Researcher: The binder covers a mostly helical face of a DUF7260 family protein from Halococcus, along with a neighbouring loop. The sequence may represent just one domain.

Target: MGVEHYPEEYGDSFDESIAEEFGSETAAAALNSDQLTPQLRDRLIEVSNQARESRHALLQGLENEYNALQSADEALTELGADLDDVLSTHSFQTWPDEELATVRKDLHARERECDRLAADRQTTLHKQRVPSTHHIDLEFTEYLYRSLPVTYPVLTDIASLTETLRTARQNIDHALASETNASTHSSAI

Starting minibinder: MTIKELLRIKFALFKEAEDTVFDEDLSGGESHIDRAIKQARVLIFFFALFANIEDLLEEEEEE

This is the structural model for those sequences.
């Protein structure tokens, strides 16, 4: 019942994989010959070594990205911690101005940290696109994330948290402005 | 083992890795980073397996 059962297409897929990895001429020779000439053997070894080197480079890139993803996950989890009370606009109307100002300052600091994380991530992505590596790093990210709804999961999640923090801070700003206008406290000595 | 047999094994493992990673259902309420971590972990596992197999094949050819 799974997606792994394509016997007839599996045979076609093998021929296509050979051609993609080795090129059409070498693939045809390998598929149509039961015996190795020294020339064919040397070509297959050479192309296999090139493919092996590419897979090792991809593995190193995957490990680096995995570590970066874990670091970003930890950072965003910390930056998003304890936002439930702040996200409820009903809660703000009962808070003292001192508490609102303290939370506003904290949210602003979290927004600046999100901006820093996004800038650092953009720098990382830019370094991967330096001219000597024309499409390699772009293909790496597009390859790795092609089954996801976004090509840039880290930047997308940072942007989502930034918007959440910014909205919460703006709600606090409106609450502070409303209390200041309605309050006559400050006129008393 | 013939070159055809070695190539068939190598490509079957590679195709299995791609099918596992790109056919896995990653939908849900998880963040995009959470989904990316799961996909990277599966890819690392399969490509580490490929690297080990290719290293072993290279050692036999030197003999």
């Amino acid at each position: 019942m799974g997606v792994e059962h394509y016997p007839e297409e599996y045979g076609d897929s093998f021929d296509e994989s050979i051609a993609e990895e080795f090129g059409s001429e070498t693939a045809a020779a390998a598929l149509n010959s039961d015996q190795l000439t020294p020339q064919l053997r040397d070509r297959l070894i050479e192309v296999s070594n090139q493919a092996r080197e590419s897979r090792h480079a991809l593995l190193q890139g995957l490990e680096n990205e995995y570590n970066a993803l874990q670091s970003a996950d930890e950072a965003l989890t910390e930056l998003g911690a304890d936002l439930d009370d702040v996200l409820s606009t009903h809660s703000f109307q009962t808070w003292p101005d001192e508490e609102l100002a303290t939370v506003r300052k904290d949210l602003h600091a979290r927004e600046r940290e999100c901006d820093r994380l996004a800038a650092d991530r953009q720098t990382t992505l830019h370094k991967q696109r330096v001219p000597s590596t024309h499409h390699i790093d772009l293909e790496f990210t597009e390859y790795l994330y092609r089954s996801l709804p976004v090509t840039y999961p880290v930047l997308t999640d940072i942007a989502s948290l930034t918007e959440t923090l910014r909205t919460a801070r703006q709600n606090i700003d409106h609450a502070l402005a409303s209390e200041t206008n309605a309050s006559t406290h400050s006129s008393a000595i | 083992m013939t070159i055809k047999e070695l190539l068939r094994i190598k490509f079957a493992l590679f195709k299995e890795a791609e099918d596992t990673v790109f056919d896995e259902d990653l939908s849900g309420g998880e963040s995009h980073i959470d989904r990316a971590i799961k996909q990277a972990r599966v890819l690392i596992f399969f490509f580490a397996l490929f690297a080990n197999i290719e290293d072993l094949l290279e050692e036999e050819e030197e003999e």

How do the two fit together?

Modeller: Every structure and every effect on binding here is a computed prediction, with nothing measured. Binder helix 1 lies against target F14, I18 and E21 and reaches the loop at S147. Helix 2 runs from target D157 past Y66 and L62 to R52. Each trial is compared with the reference, the best design so far.

Researcher: Trial 1 makes F11W in helix 1 and I44Q in helix 2. What happens?

Modeller: The pair ranks lower. Binder F11 rests on target F14, S17, I18 and E21, whereas the bulkier tryptophan leaves I18 and E21 and picks up S13. Binder I44 contacts target L59, L62, E63 and Y66, but polar glutamine keeps only L62. The pose shifts, and either loss of packing could be responsible.

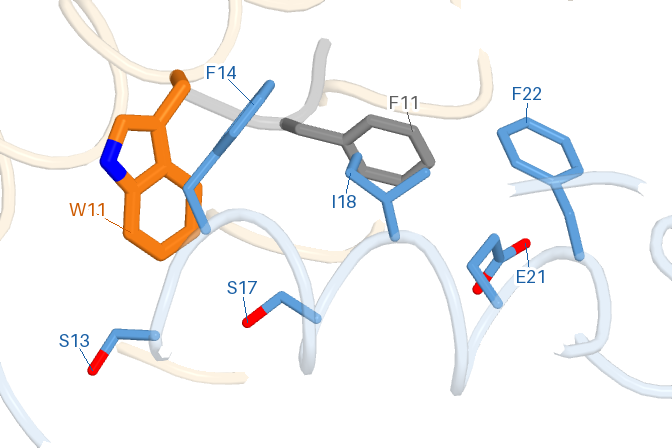
F11W is shown with the old side chain in gray, the new one in orange, and target residues including F14, I18 and E21 in blue. These views use one predicted model apiece and draw its polar contacts as dashes; the discussion ignores those that don't recur across predictions.

Researcher: What about trial 2, R8T in helix 1 with E58I in helix 2?

Modeller: It is predicted to be neutral. Threonine only grazes target F14, against which the arginine packed. Isoleucine stays against target R52 but cannot form the glutamate's salt bridge. Neither lost interaction appears essential.

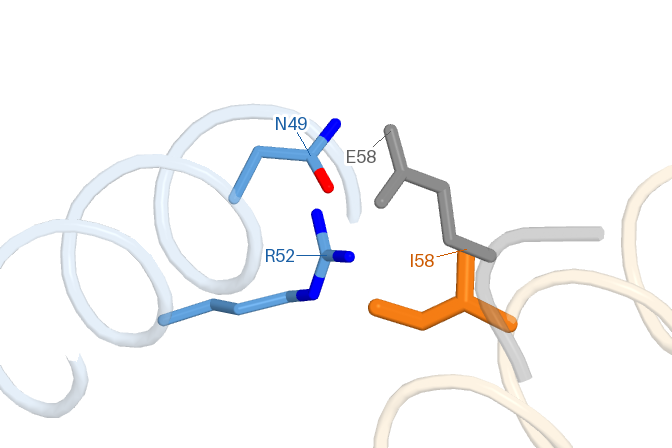
E58I is shown with target N49 and R52.

Researcher: Trial 3 puts L43R and E54L into helix 2.

Modeller: Together they are predicted to impair binding. Arginine keeps the leucine's contact with target L62 and adds L144, but brings a charge among hydrophobic side chains. Binder L54 touches target S48, giving up the glutamate's packing on R52 and salt bridge with R55. Both are plausible costs, and the pose moves.

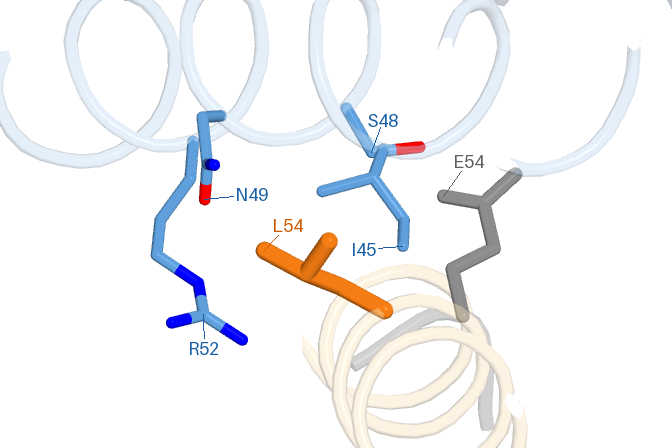
E54L is shown near target S48 and R52, with the old binder laid onto the new pose.

Researcher: How do E18Q and F22V, both in helix 1, fare in trial 4?

Modeller: This variant is inferior by the score. Binder position 18 trades a marginal contact with target Y143 for one with S147. The ring of binder F22 lies against target Y143, R146 and S147, while the smaller valine finds no lasting contact. The binder shifts, perhaps because that support is gone.

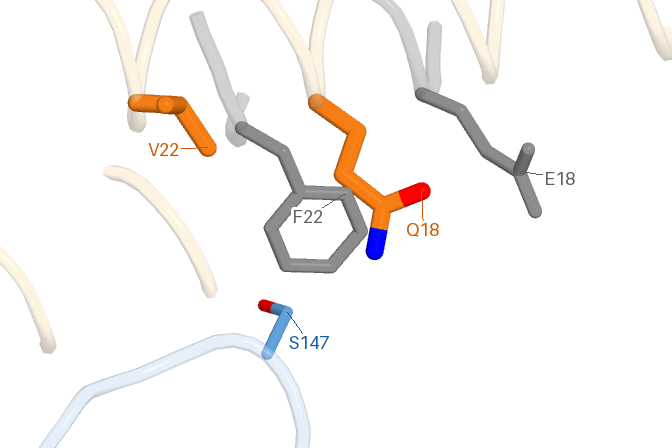
F22V and E18Q are shown with target S147, with the old binder laid onto the new pose.

Researcher: Trial 5 combines E18I in helix 1 with I33V and A36M in helix 2.

Modeller: The combination is predicted to be strongly deleterious. It cannot be placed reliably on the target, so its contacts are unknown. In the reference, binder E18 brushes target Y143, binder I33 fits against target A72, D73, V154 and D157, and binder A36 nestles among target L69, Y145 and P153. Methionine might overfill that last space, but no substitution can be singled out.

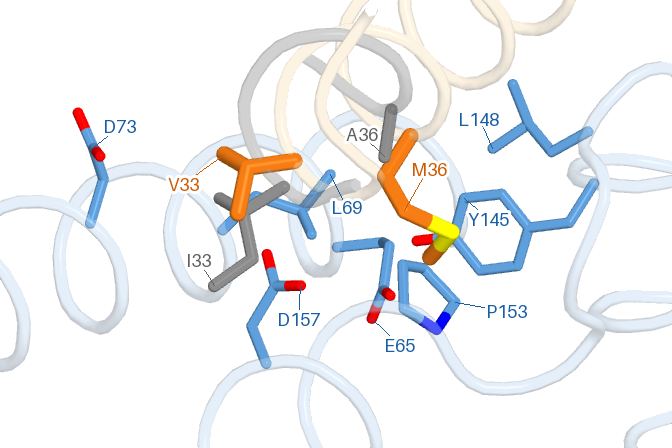
I33V and A36M are shown near target L69, Y145, P153 and D157, with the variant laid onto the earlier design's pose.

Researcher: And trial 6, with F11Y and K15R in helix 1?

Modeller: These are predicted to be beneficial, and both enter the reference. Tyrosine preserves the ring's packing on target F14, I18 and E21 while offering a hydroxyl. Arginine hydrogen-bonds to target S17, where lysine only skimmed S13. Adding polar groups while keeping the ring may suit this partly polar patch.

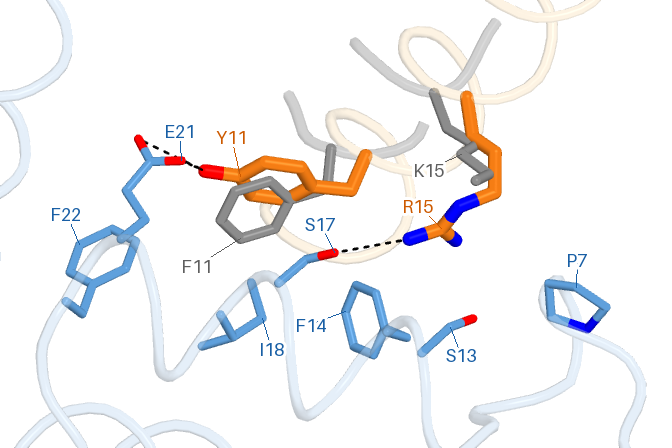
F11Y and K15R are shown with target S13, F14, S17, I18 and E21.

Researcher: Trial 7 changes helix 2 with A48K and E61L.

Modeller: The design ranks higher, so both are carried forward. Alanine hardly reaches target L59, but lysine lays its chain against it and forms a salt bridge with target E63. Binder E61 has no stable partner, whereas leucine packs against target L44 and I45, with a backbone hydrogen bond to R41. Two little-used positions now complement the target, which probably explains the gain.

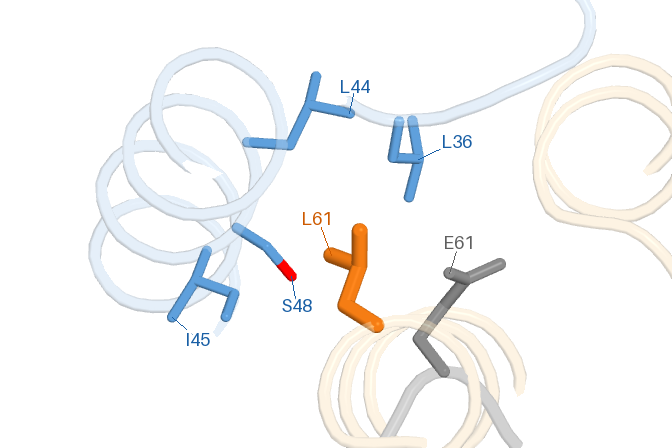
E61L is shown near target L44 and I45, with the old binder laid onto the new pose.

Researcher: What comes of trial 8, A12G in helix 1 and F47I in helix 2?

Modeller: That is predicted to be harmful. Binder F47 now spans target R55, L58, L59 and L62, and isoleucine retains only L59, suggesting that a broad ring covers this patch better. Neither residue at binder position 12 holds a contact, although glycine could weaken the helix.

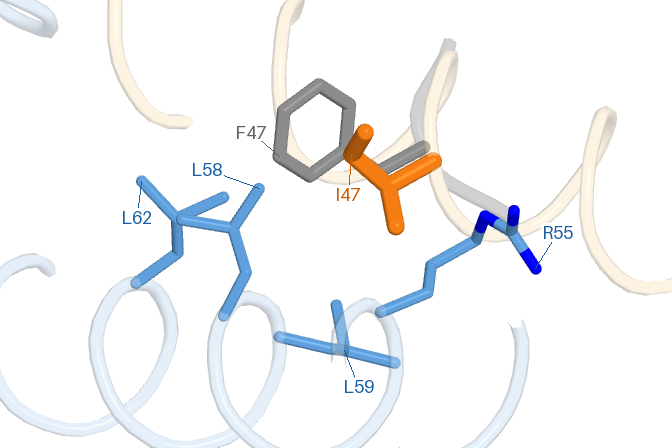
F47I is shown with target R55, L58, L59 and L62.

Researcher: Trial 9 pairs K4G in helix 1 with L57F in helix 2.

Modeller: The ranking is essentially unchanged, and the reference stays. Binder K4 hydrogen-bonds to the backbone of target A30, and glycine does so through its own backbone. Binder L57 scarcely meets target S48, and phenylalanine finds no partner. Little seems to depend on either side chain.

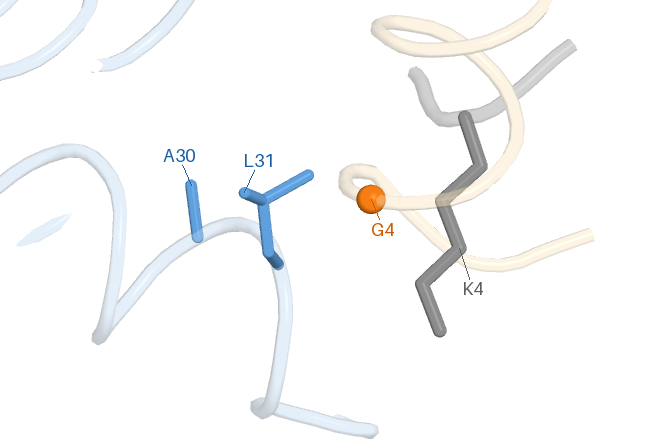
K4G is shown with target A30 and L31, with the old binder laid onto the new pose.

Researcher: In trial 10, helix 1 takes L7V and R15Y, and helix 2 takes F47I.

Modeller: The three are predicted to impair binding. Binder L7 contacts target F14, I18 and F22, but the shorter valine touches only L31. Tyrosine replaces the arginine's hydrogen bond, now to target S13, with packing on P7 and F14. Binder I47 keeps target L58 and L59 but loses R55 and L62. Both designs with F47I rank lower, which implicates it without isolating it.

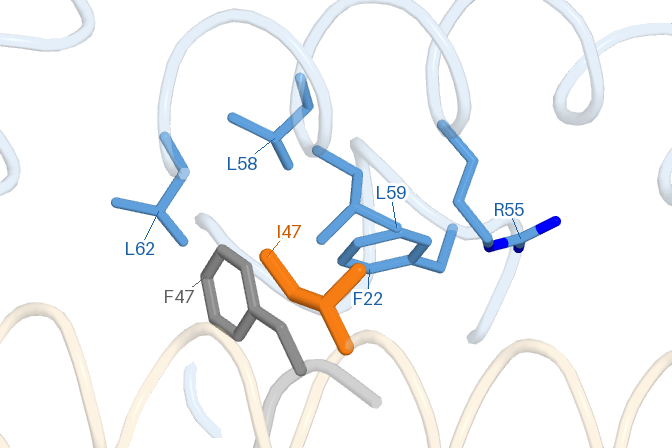
F47I is shown with target F22, R55, L58, L59 and L62.

Researcher: How about trial 11, E18A in helix 1 and L61H in helix 2?

Modeller: It ranks far lower. In this reference, binder E18 forms a salt bridge with target R146, which alanine cannot replace. Histidine keeps target I45 and hydrogen-bonds to D42, but loses the leucine's packing on L44 and backbone bond to R41. The new polar contact apparently cannot offset these losses.

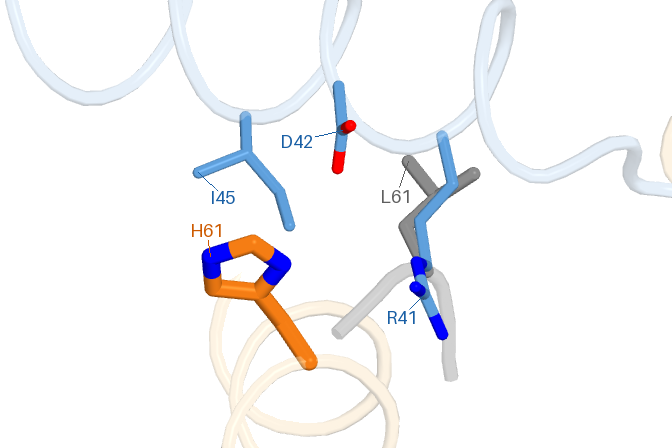
L61H is shown with target R41, D42 and I45, with the old binder laid onto the new pose.

Researcher: Trial 12 makes I37A and E62W in helix 2.

Modeller: They are predicted to be harmless, with no clear gain, and are not kept. Alanine still touches target Y66 and L69 but loses Q70 and D73. Tryptophan packs against target I45, where glutamate only brushed R41. The changes may cancel, or both may matter little.

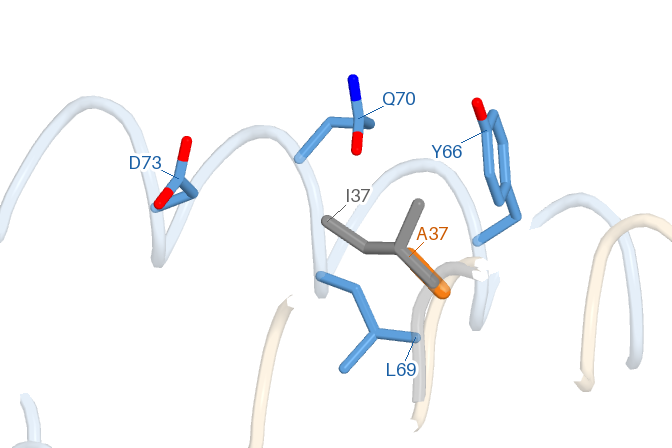
I37A is shown with target Y66, L69, Q70 and D73.

Researcher: What follows from K10Y in helix 1 and I44V in helix 2, in trial 13?

Modeller: The result is inferior by the score. Tyrosine removes the lysine's unfavorable closeness to target R55, but also its salt bridge with target E21. Valine keeps target L62 and E63 but falls short of Y66. Glutamine at binder position 44 also lost Y66, so the isoleucine's reach may matter.

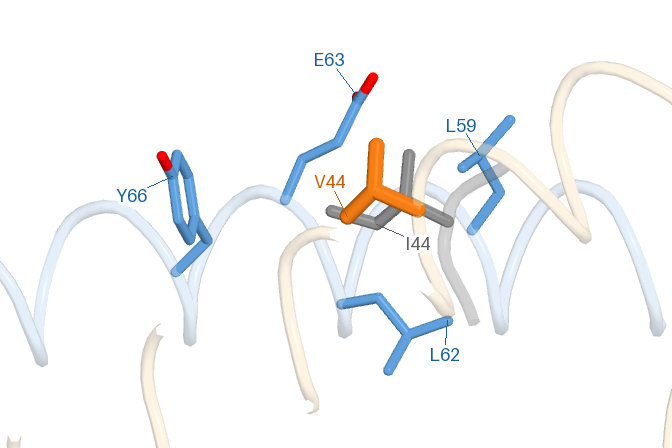
I44V is shown with target L59, L62, E63 and Y66.

Researcher: Trial 14 introduces Y11K in helix 1 and E54Q in helix 2.

Modeller: A strongly deleterious effect is predicted. Lysine keeps target S17 and forms a salt bridge with E20, but gives up the tyrosine's packing on F14 and I18 and its hydrogen bond to E21. Glutamine hydrogen-bonds to target E21 and R55 in place of the glutamate's salt bridge with R55. Losing the ring, the acidic charge or both could explain the drop.

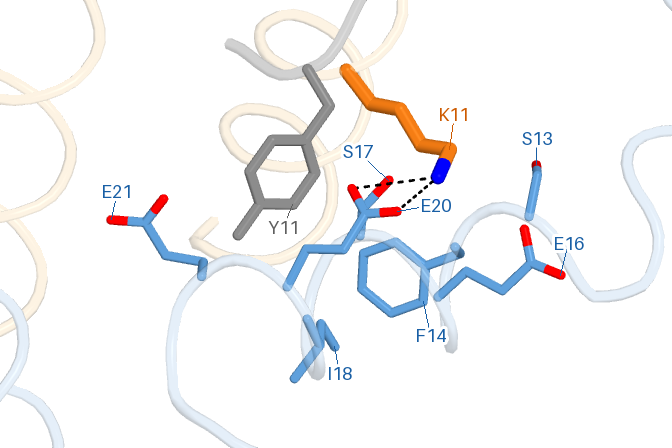
Y11K is shown with target F14, S17, I18, E20 and E21.

Researcher: And I3N with V21Y, both in helix 1, in trial 15?

Modeller: This pair ranks lower. Asparagine loses the isoleucine's faint contact with target L36, and tyrosine, like valine, only grazes target S147. Such marginal contacts do not explain the result, though the salt bridge between binder E18 and target R146 also disappears.

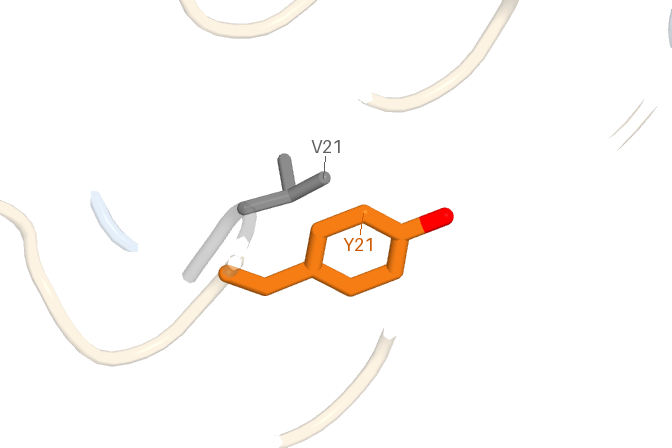
V21Y is shown, with no target residue close enough to be drawn.

Researcher: Trial 16 combines L7F in helix 1 with R35M and F50L in helix 2.

Modeller: These are predicted to improve binding, and all three are kept. Binder F7 contacts target F14 and F22 but, unlike leucine, not I18, so the attraction may be aromatic packing. Methionine takes over the arginine's contact with target L148, giving that leucine an uncharged neighbour. Binder L50 rests on target R55 as phenylalanine did. The contacts change too little to assign credit.

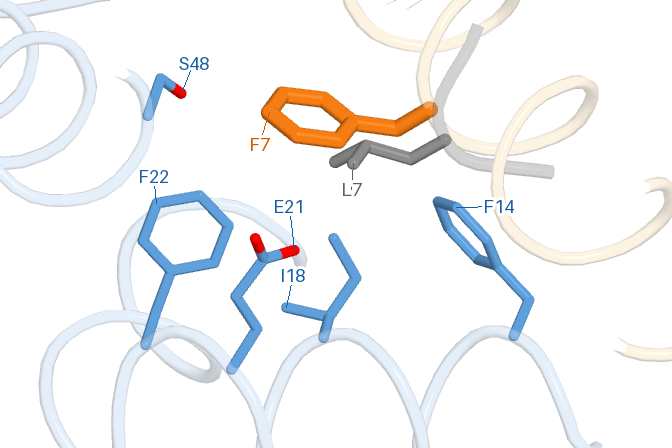
L7F is shown with target F14, I18, E21, F22 and S48.

Researcher: Which design is best overall?

Modeller: The one from trial 16, which ranks far above the start and has a confidently predicted interface. It carries L7F, F11Y, K15R, R35M, A48K, F50L and E61L.

Final minibinder: MTIKELFRIKYALFREAEDTVFDEDLSGGESHIDMAIKQARVLIFFFKLLANIEDLLEEELEE

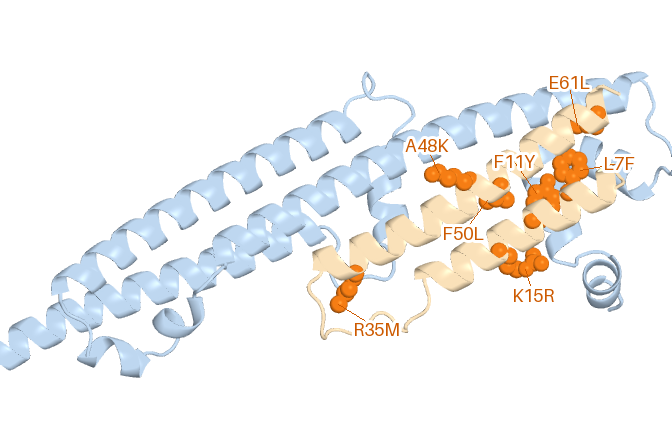
The whole final complex is shown with the target in pale blue, the binder in pale orange, and side chains that differ from the start as orange spheres.

Researcher: What does this target want from a binder?

Modeller: The substitutions all came in groups, so individual preferences are inferences. In helix 1, the predictions favor phenylalanine at 7 and tyrosine at 11 around target F14, and a ring at 22 against target Y143 and S147. In helix 2, they favor isoleucine at 44 reaching target Y66, phenylalanine at 47 over target L58 to L62, and leucine at 61 against target L44 and I45. Binder H32, I33 and a small residue at 36 hold the region around target P153 and D157, though H32 is never varied.

Charges appear most useful when matched: binder K10 with target E21, binder E18 with target R146, binder K48 with target E63, and binder E54 with target R55. Binder positions 4, 8, 37, 57, 58 and 62 seem more tolerant. The predictions argue against shrinking binder residues 7, 22, 44 or 47, putting tryptophan or lysine at 11, placing polar side chains at 43, 44 or 61, or removing the acids at 18 and 54.